Biochemist: The target is a DUF1902 domain-containing protein from Methylobacteriaceae: MSHPITVRCGWDQAAGLYVVRDSEVPGLVGEAPTMQDLMCRLPGLIRDRLGLAPDAAIDVFIERVAR

The starting binder is a nanobody: QVQLVESGGGLVQAGDSLRLSCAASGRTDSIFAMAWFRQAPGKEREFVAAILWGVNVRYYADSVRGRFTISKDNAKNTVNLRMNSLKSEDTAIYYCAAYLSSDSTFESLSEGVDYWGQGTQVTVSS

Folding the sequences together gives this model.
């Protein structure tokens, strides 16, 4: 069974990084120089915050606020 | 060096289901992620879903939430998109995409794609 999670990401011009703007995971923070890097890091960050196993299946519903 | 061939498109009615497949061949050992994009006439190509290596993480655009499921066939280099509860706004050419690297800067996820398939048409009539 997968864990459905919504994450909103955007570009932070001042930092030069893509960042998590908001999410259903309380206290989730994340940043990366590219969106692909952020998407690689997010599963681990989410699993850590929710206390999930390192290989727990997750489904991320991603929304870009800087559209 | 990587070839992507989509299949499974067609003409269906609203509410129907379809299953798209994308077969990857060639030098596929470097594939980091595979994804589906779609493009309706006069619109930008938009992200639909992606699956990262290890098949335990799947990404979805919010517009397909609860209706589409991406999966990988472990015995093959094939990624599937099961599309349920199809709507007329799902009408588009669906493209398979492969990512070999995460180092691309982007305004859209399409800019980071290393290989595209030729596309398969999905038409949903009301």
């Amino acid at each position: 069974m997968s864990h459905p999670i919504t994450v909103r990401c955007g570009w932070d011009q001042a930092a030069g990084l893509y960042v998590v703007r908001d999410s259903e995971v309380p206290g989730l923070v994340g940043e990366a120089p590219t969106m692909q890097d952020l998407m690689c890091r997010l599963p681990g960050l989410i699993r850590d915050r929710l206390g999930l196993a390192p290989d727990a299946a997750i489904d991320v519903f991603i929304e870009r606020v800087a559209r | 060096q990587v070839q992507l061939v989509e299949s499974g498109g067609g003409l269906v009615q609203a509410g129907d289901s379809l299953r798209l497949s994308c077969a990857a061949s060639g030098r596929t050992d470097s594939i980091f992620a595979m994804a589906w994009f779609r493009q309706a006439p006069g619109k930008e190509r938009e992200f639909v879903a992606a699956i990262l290596w290890g098949v335990n993480v799947r990404y979805y655009a919010d517009s397909v939430r609860g209706r589409f499921t991406i999966s990988k066939d472990n015995a093959k280099n094939t990624v599937n998109l099961r599309m349920n509860s199809l709507k007329s706004e799902d009408t588009a050419i669906y493209y398979c995409a492969a990512y070999l690297s995460s180092d691309s800067t982007f305004e859209s996820l399409s800019e980071g794609v290393d290989y595209w398939g030729q596309g398969t048409q999905v038409t949903v009539s009301s």

How does it sit?

Structural biologist: Every structure and outcome here is a computed prediction, unchecked by experiment. Numbering runs sequentially along each chain, and residues are the binder's unless I call them the target's.

CDR2 and the adjoining framework pair with a target strand, N56, R58 and Y60 making backbone hydrogen bonds to target I58, V60 and I62. V57 and Y59 reach toward a neighbouring helix, where F32 of CDR1 meets target C40 and L109 of CDR3 meets target M39.

Biochemist: The first candidate is V57F/S104A. V57 rests against target P43 and I58, and S104 in CDR3 grazes target T34. Is it worth pursuing?

Structural biologist: No, predicted binding is far worse, with no reliable placement. Phenylalanine may crowd valine's site, though the changes aren't separated.

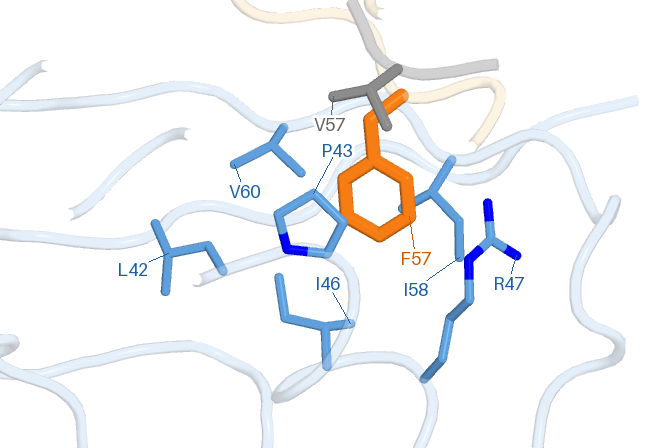
V57F near target P43 and I58, with the old side chain gray, the new one orange and target residues blue. The close-ups each come from a single predicted structure, whose polar contacts are dashed; the text counts only contacts that most of the models share.

Biochemist: V57L/S108G changes that valine and a CDR3 serine with no lasting contact. Does it retain less affinity than the parent?

Structural biologist: Yes, far less is predicted, and the pose is uncertain. Leucine's longer reach may fit poorly beside the paired strands.

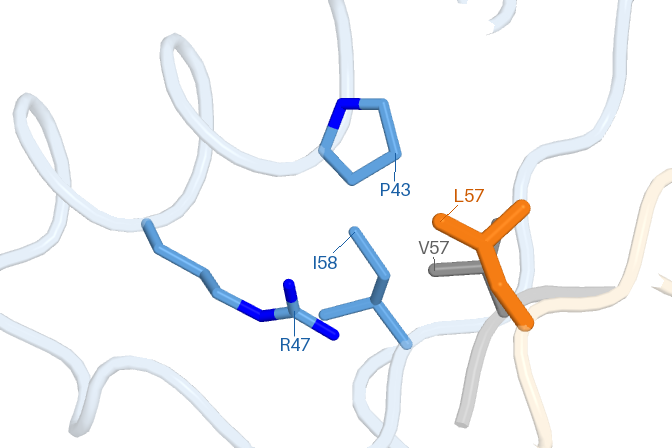
V57L overlaid on the parent's pose, with target P43, R47 and I58.

Biochemist: In CDR3, F106 brushes target Q36 and E107 has a backbone hydrogen bond to target R64. Which way does binding move with F106G/E107N?

Structural biologist: Upward in the prediction, so this becomes the parent. G106 grazes target T34, and the N107 backbone bonds to target Y18. S102 now meets target C40, and L109 target M35. Shedding a little-used ring, a charge or both may let the loop settle closer.

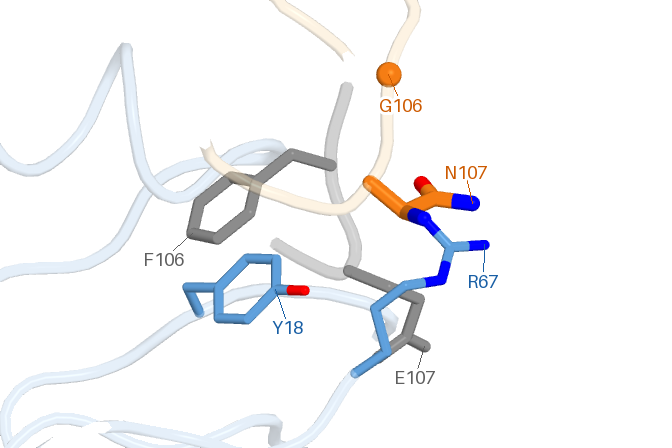
F106G/E107N with target Y18 and R67, the old binder overlaid on the new pose.

Biochemist: Y59 hydrogen-bonds to the target M39 backbone and lies against target M39, V60 and I62, while G106 only skims the surface. Is Y59R/G106D a good idea or a bad one?

Structural biologist: Bad; modelled binding drops steeply, without a dependable pose. Charge probably suits that hydrophobic patch poorly.

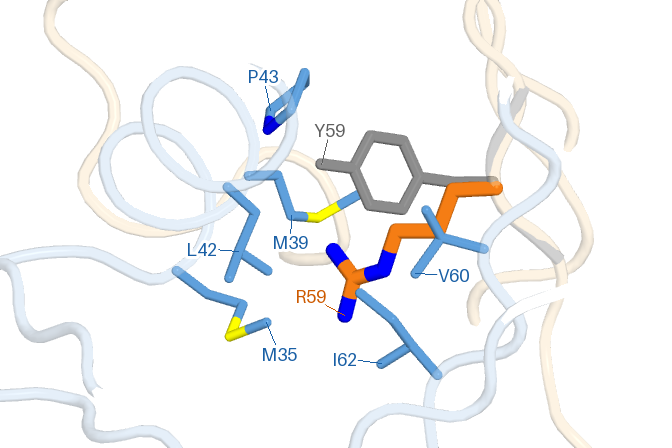
Y59R overlaid on the parent's pose, with target M39, V60 and I62.

Biochemist: In CDR3, E111 has no stable contact and G112 brushes target Q36. Is E111R/G112R worth pursuing?

Structural biologist: No, it is predicted to bind far worse, and no clear pose emerges. The sparse original contacts don't explain why.

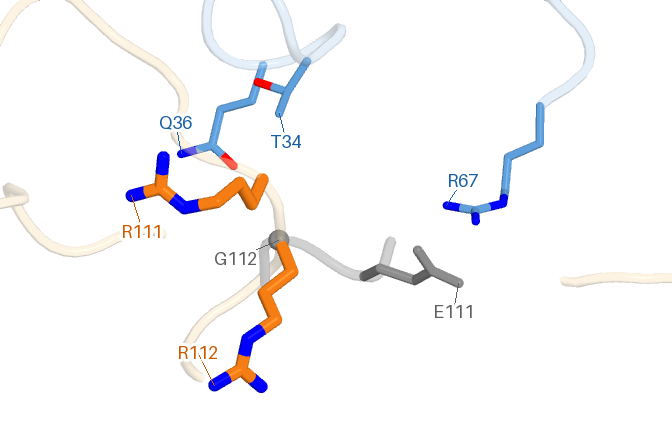
E111R/G112R overlaid on the parent's pose, with target T34, Q36 and R67.

Biochemist: R58 pairs with the strand and forms a salt bridge to target D59; S104 skims target T34 and Q36. Does R58A/S104N retain less affinity?

Structural biologist: Yes, much less is expected, and its placement is unresolved. Alanine can still make backbone bonds, so the missing salt bridge is a plausible cause.

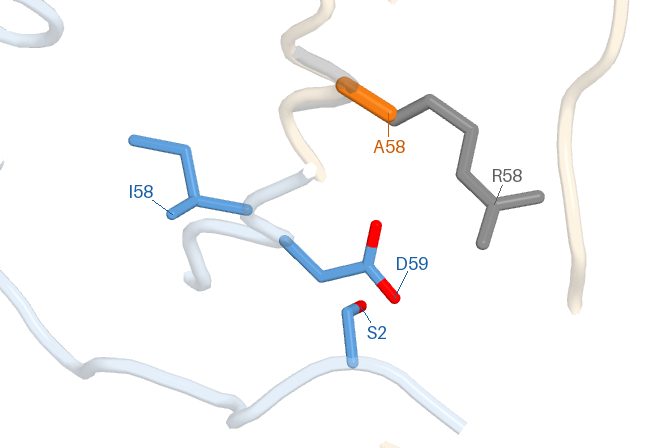
R58A with target S2, I58 and D59.

Biochemist: S104T/S108Y changes that same serine and S108, now grazing target Y18. Where does binding go?

Structural biologist: Downward, as modelled. T104 brushes target Q36, while Y108 bonds to it through the backbone and leans on target R64. However, S102 leaves target C40, which may outweigh those gains.

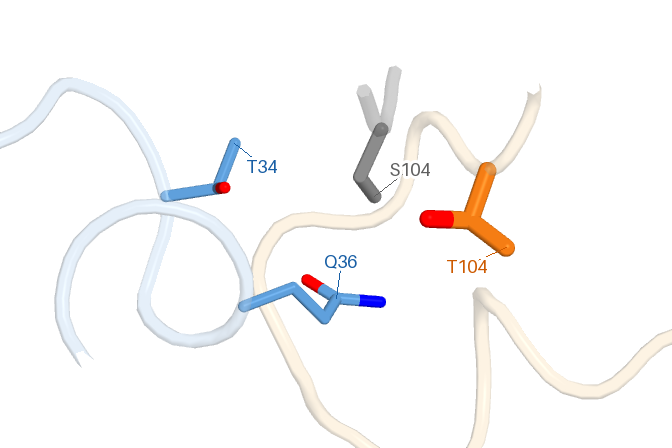
S104T with target T34 and Q36.

Biochemist: Y59A/N107S changes the tyrosine on the hydrophobic patch and the asparagine bonded to target Y18. Good idea or bad?

Structural biologist: Bad; predicted binding falls sharply, with no trustworthy pose. Alanine presumably leaves the patch uncovered, and it lacks tyrosine's hydroxyl.

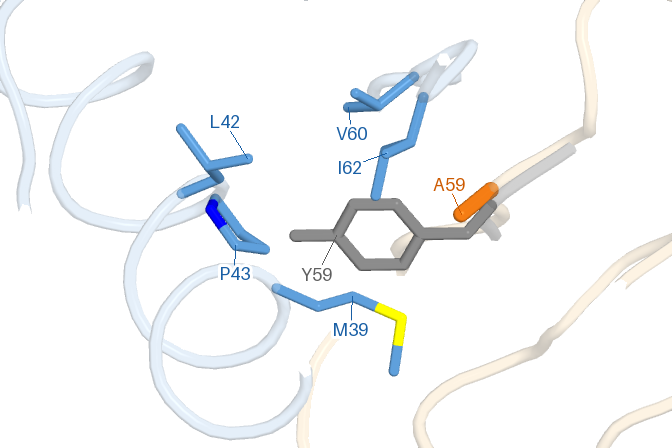
Y59A with target M39, V60 and I62.

Biochemist: Y59L/Y99R replaces that tyrosine and another in CDR3, which rests on target Q36. Worth pursuing?

Structural biologist: No, computed binding is far worse and the arrangement unclear. Leucine's hydrophobicity may be no substitute for a ring and a hydrogen bond, though Y99R could also be responsible.

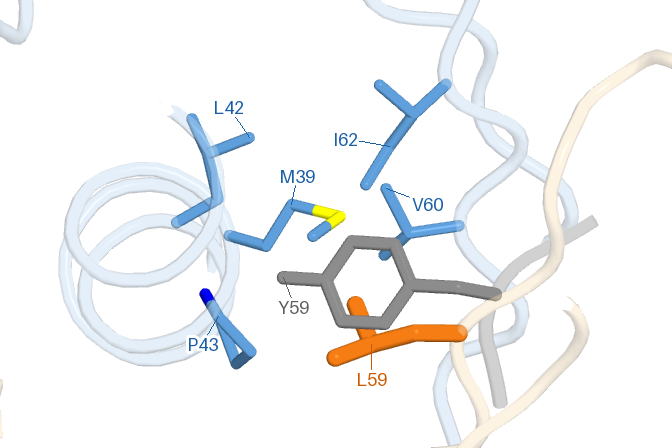
Y59L with target M39, L42 and V60.

Biochemist: V57F/Y59W changes both residues reaching toward target P43 and M39. Does it retain less affinity?

Structural biologist: Yes, far less in the prediction. F57 adds target R47 and V60, W59 adds target P43, and D62 meets target E63. Yet position 59 loses its hydrogen bond, and N56 its backbone bond to target R47. The larger rings may add packing at the expense of polar fit.

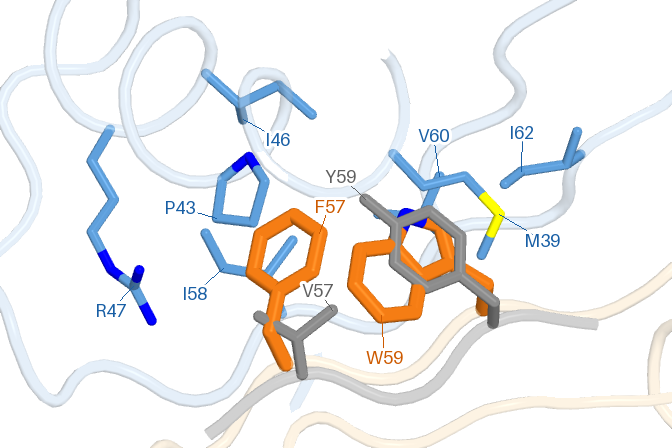
V57F/Y59W with target M39, P43, R47 and V60.

Biochemist: Y99 lies against target Q36, which D103 in CDR3 only brushes. Which direction does Y99V/D103S take binding?

Structural biologist: Downward, by prediction. Both new residues merely skim target Q36, and S102 loses target C40. Thinner packing against the helix is the likely cost.

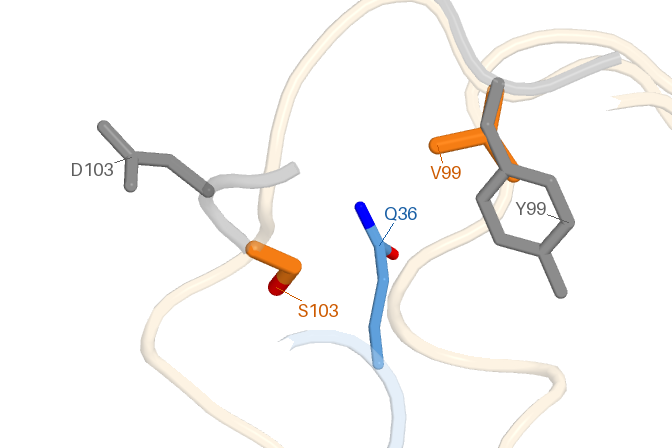
Y99V/D103S with target Q36.

Biochemist: V57I/G112Y changes the valine on target P43 and I58 and the glycine near target Q36. Good idea or bad?

Structural biologist: Bad; expected binding plunges, and no pose is convincing. Even isoleucine may be too large here, although replacing glycine could instead distort CDR3.

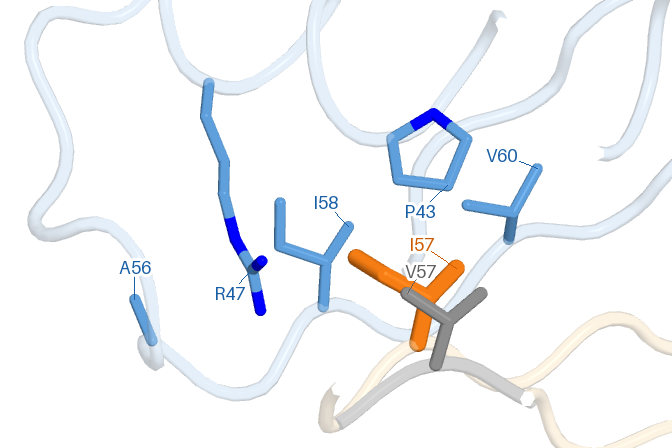
V57I with target P43, R47 and I58.

Biochemist: A33 in CDR1 has no consistent contact, and S102 in CDR3 sits against target C40. Is A33M/S102L worth pursuing?

Structural biologist: Yes, predicted binding is far better, making this the parent. M33 reaches target Q36 and M39. L102 covers target D37 and C40, with a backbone bond to target T34. F32 also gains target Q36, V55 gains target P43, and the S108 backbone bonds to target Y18. Together, the longer nonpolar side chains probably fill space along the helix.

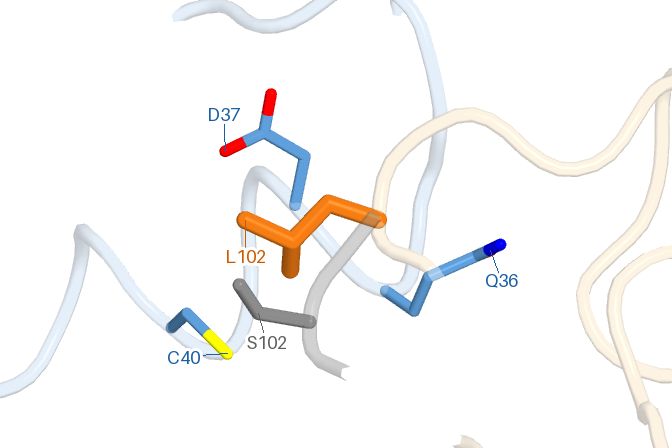
S102L with target Q36, D37 and C40.

Biochemist: Y59 keeps its original contacts, and D103 now grazes target T34. Does Y59N/D103G retain less affinity?

Structural biologist: Yes, far less as computed, with no settled placement. Asparagine can donate a hydrogen bond but is probably too short and polar for this patch.

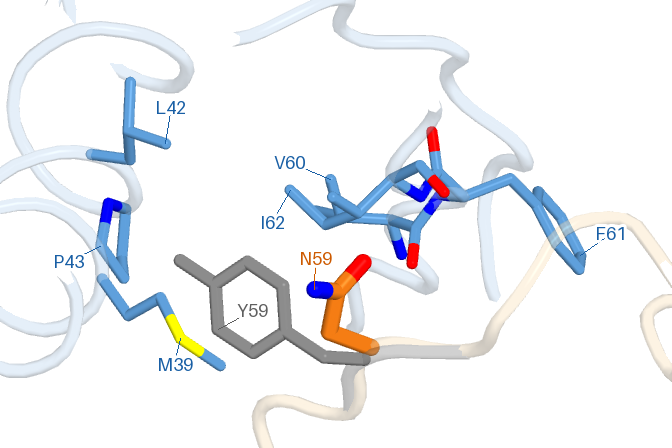
Y59N overlaid on the parent's pose, with target M39, V60 and I62.

Biochemist: N56 hydrogen-bonds with target R47, D55 and I58 and touches target A57; N107 bonds to target Y18. Which way does binding move with N56P/N107P?

Structural biologist: Upward in the model, giving a new parent. P56 rests on target D55 and A57, keeping only the backbone bond with target I58. P107 lies against target W11 and Y18 and gains a backbone bond with target M35. L102 adds one to target Q36, although F47, L52 and V55 lose their helix contacts. Proline may stiffen both loops in useful shapes, and its ring suits aromatic neighbours.

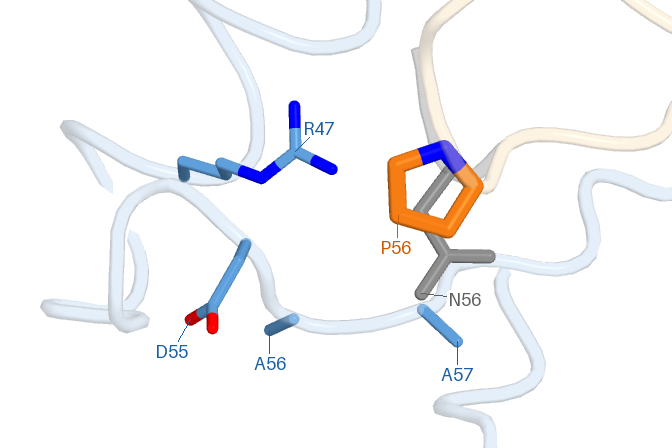
N56P with target R47, D55, A56 and A57.

Biochemist: Y59W/P107D changes the tyrosine on target M39 and the proline against those aromatics. Good idea or bad?

Structural biologist: Bad; predicted binding drops. W59 keeps the hydrogen bond and adds target V7 and L42, while F47 and L52 regain contact. But D107 has only a backbone bond to target Y18, and L102 loses its bond to target Q36. Removing proline may be the cost, so tryptophan's own effect remains open.

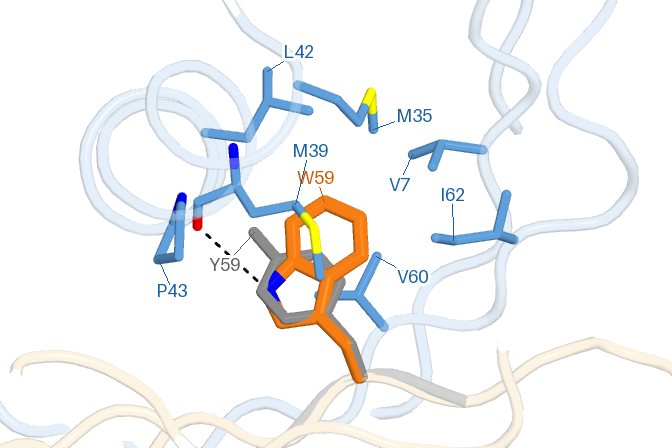
Y59W with target V7, M39, L42 and I62.

Biochemist: F32 lies on target Q36 and C40, and Y59 on its hydrophobic patch. Is F32Y/Y59R worth pursuing?

Structural biologist: No, modelled binding is far worse, without a credible pose. Arginine again seems ill suited to the patch, though F32Y may contribute.

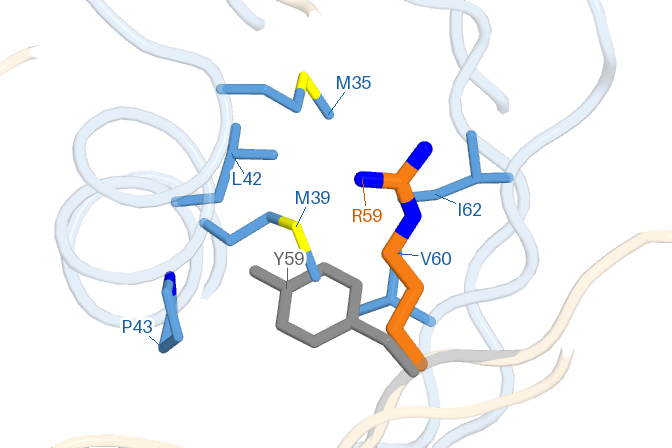
Y59R overlaid on the parent's pose, with target M39, L42 and V60.

Biochemist: Which design comes out best overall?

Structural biologist: The one carrying A33M/N56P/S102L/F106G/E107P, predicted to bind far better than the start, with a confidently modelled interface: QVQLVESGGGLVQAGDSLRLSCAASGRTDSIFMMAWFRQAPGKEREFVAAILWGVPVRYYADSVRGRFTISKDNAKNTVNLRMNSLKSEDTAIYYCAAYLSLDSTGPSLSEGVDYWGQGTQVTVSS

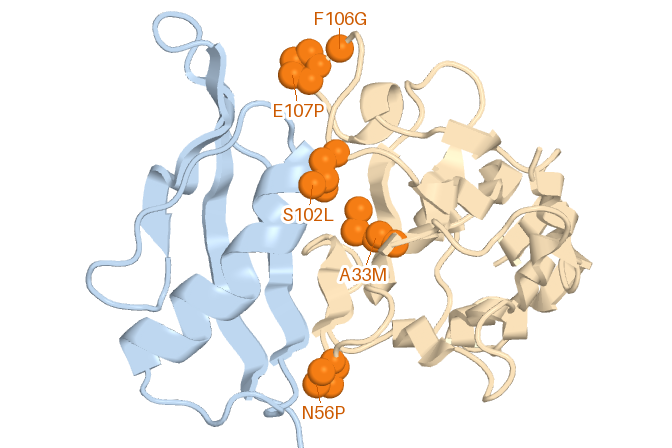
The final complex, with the target pale blue, the binder pale orange and side chains that differ from the start as orange spheres.

Biochemist: So what does this target want from a binder?

Structural biologist: The predictions favor backbone pairing along target I58 to I62, through P56, R58, Y60 and D62. They favor compact valine at 57, arginine at 58 opposite target D59, and tyrosine at 59, combining hydrophobic coverage with a hydrogen bond. Y60 and R65 also cover target F61.

Along the target helix from M35 to C40, they favor substantial nonpolar or aromatic side chains: F32, M33, Y99, L102 and L109. Glycine at 106 and proline at 107 appear to suit the loop beside target W11 and Y18.

They argue against enlarging 57, removing the charge at 58, putting nonaromatic residues at 59, placing arginines at 111 and 112, or drawing 102 away from target C40. Because every candidate carries paired changes, each single-position preference remains an inference.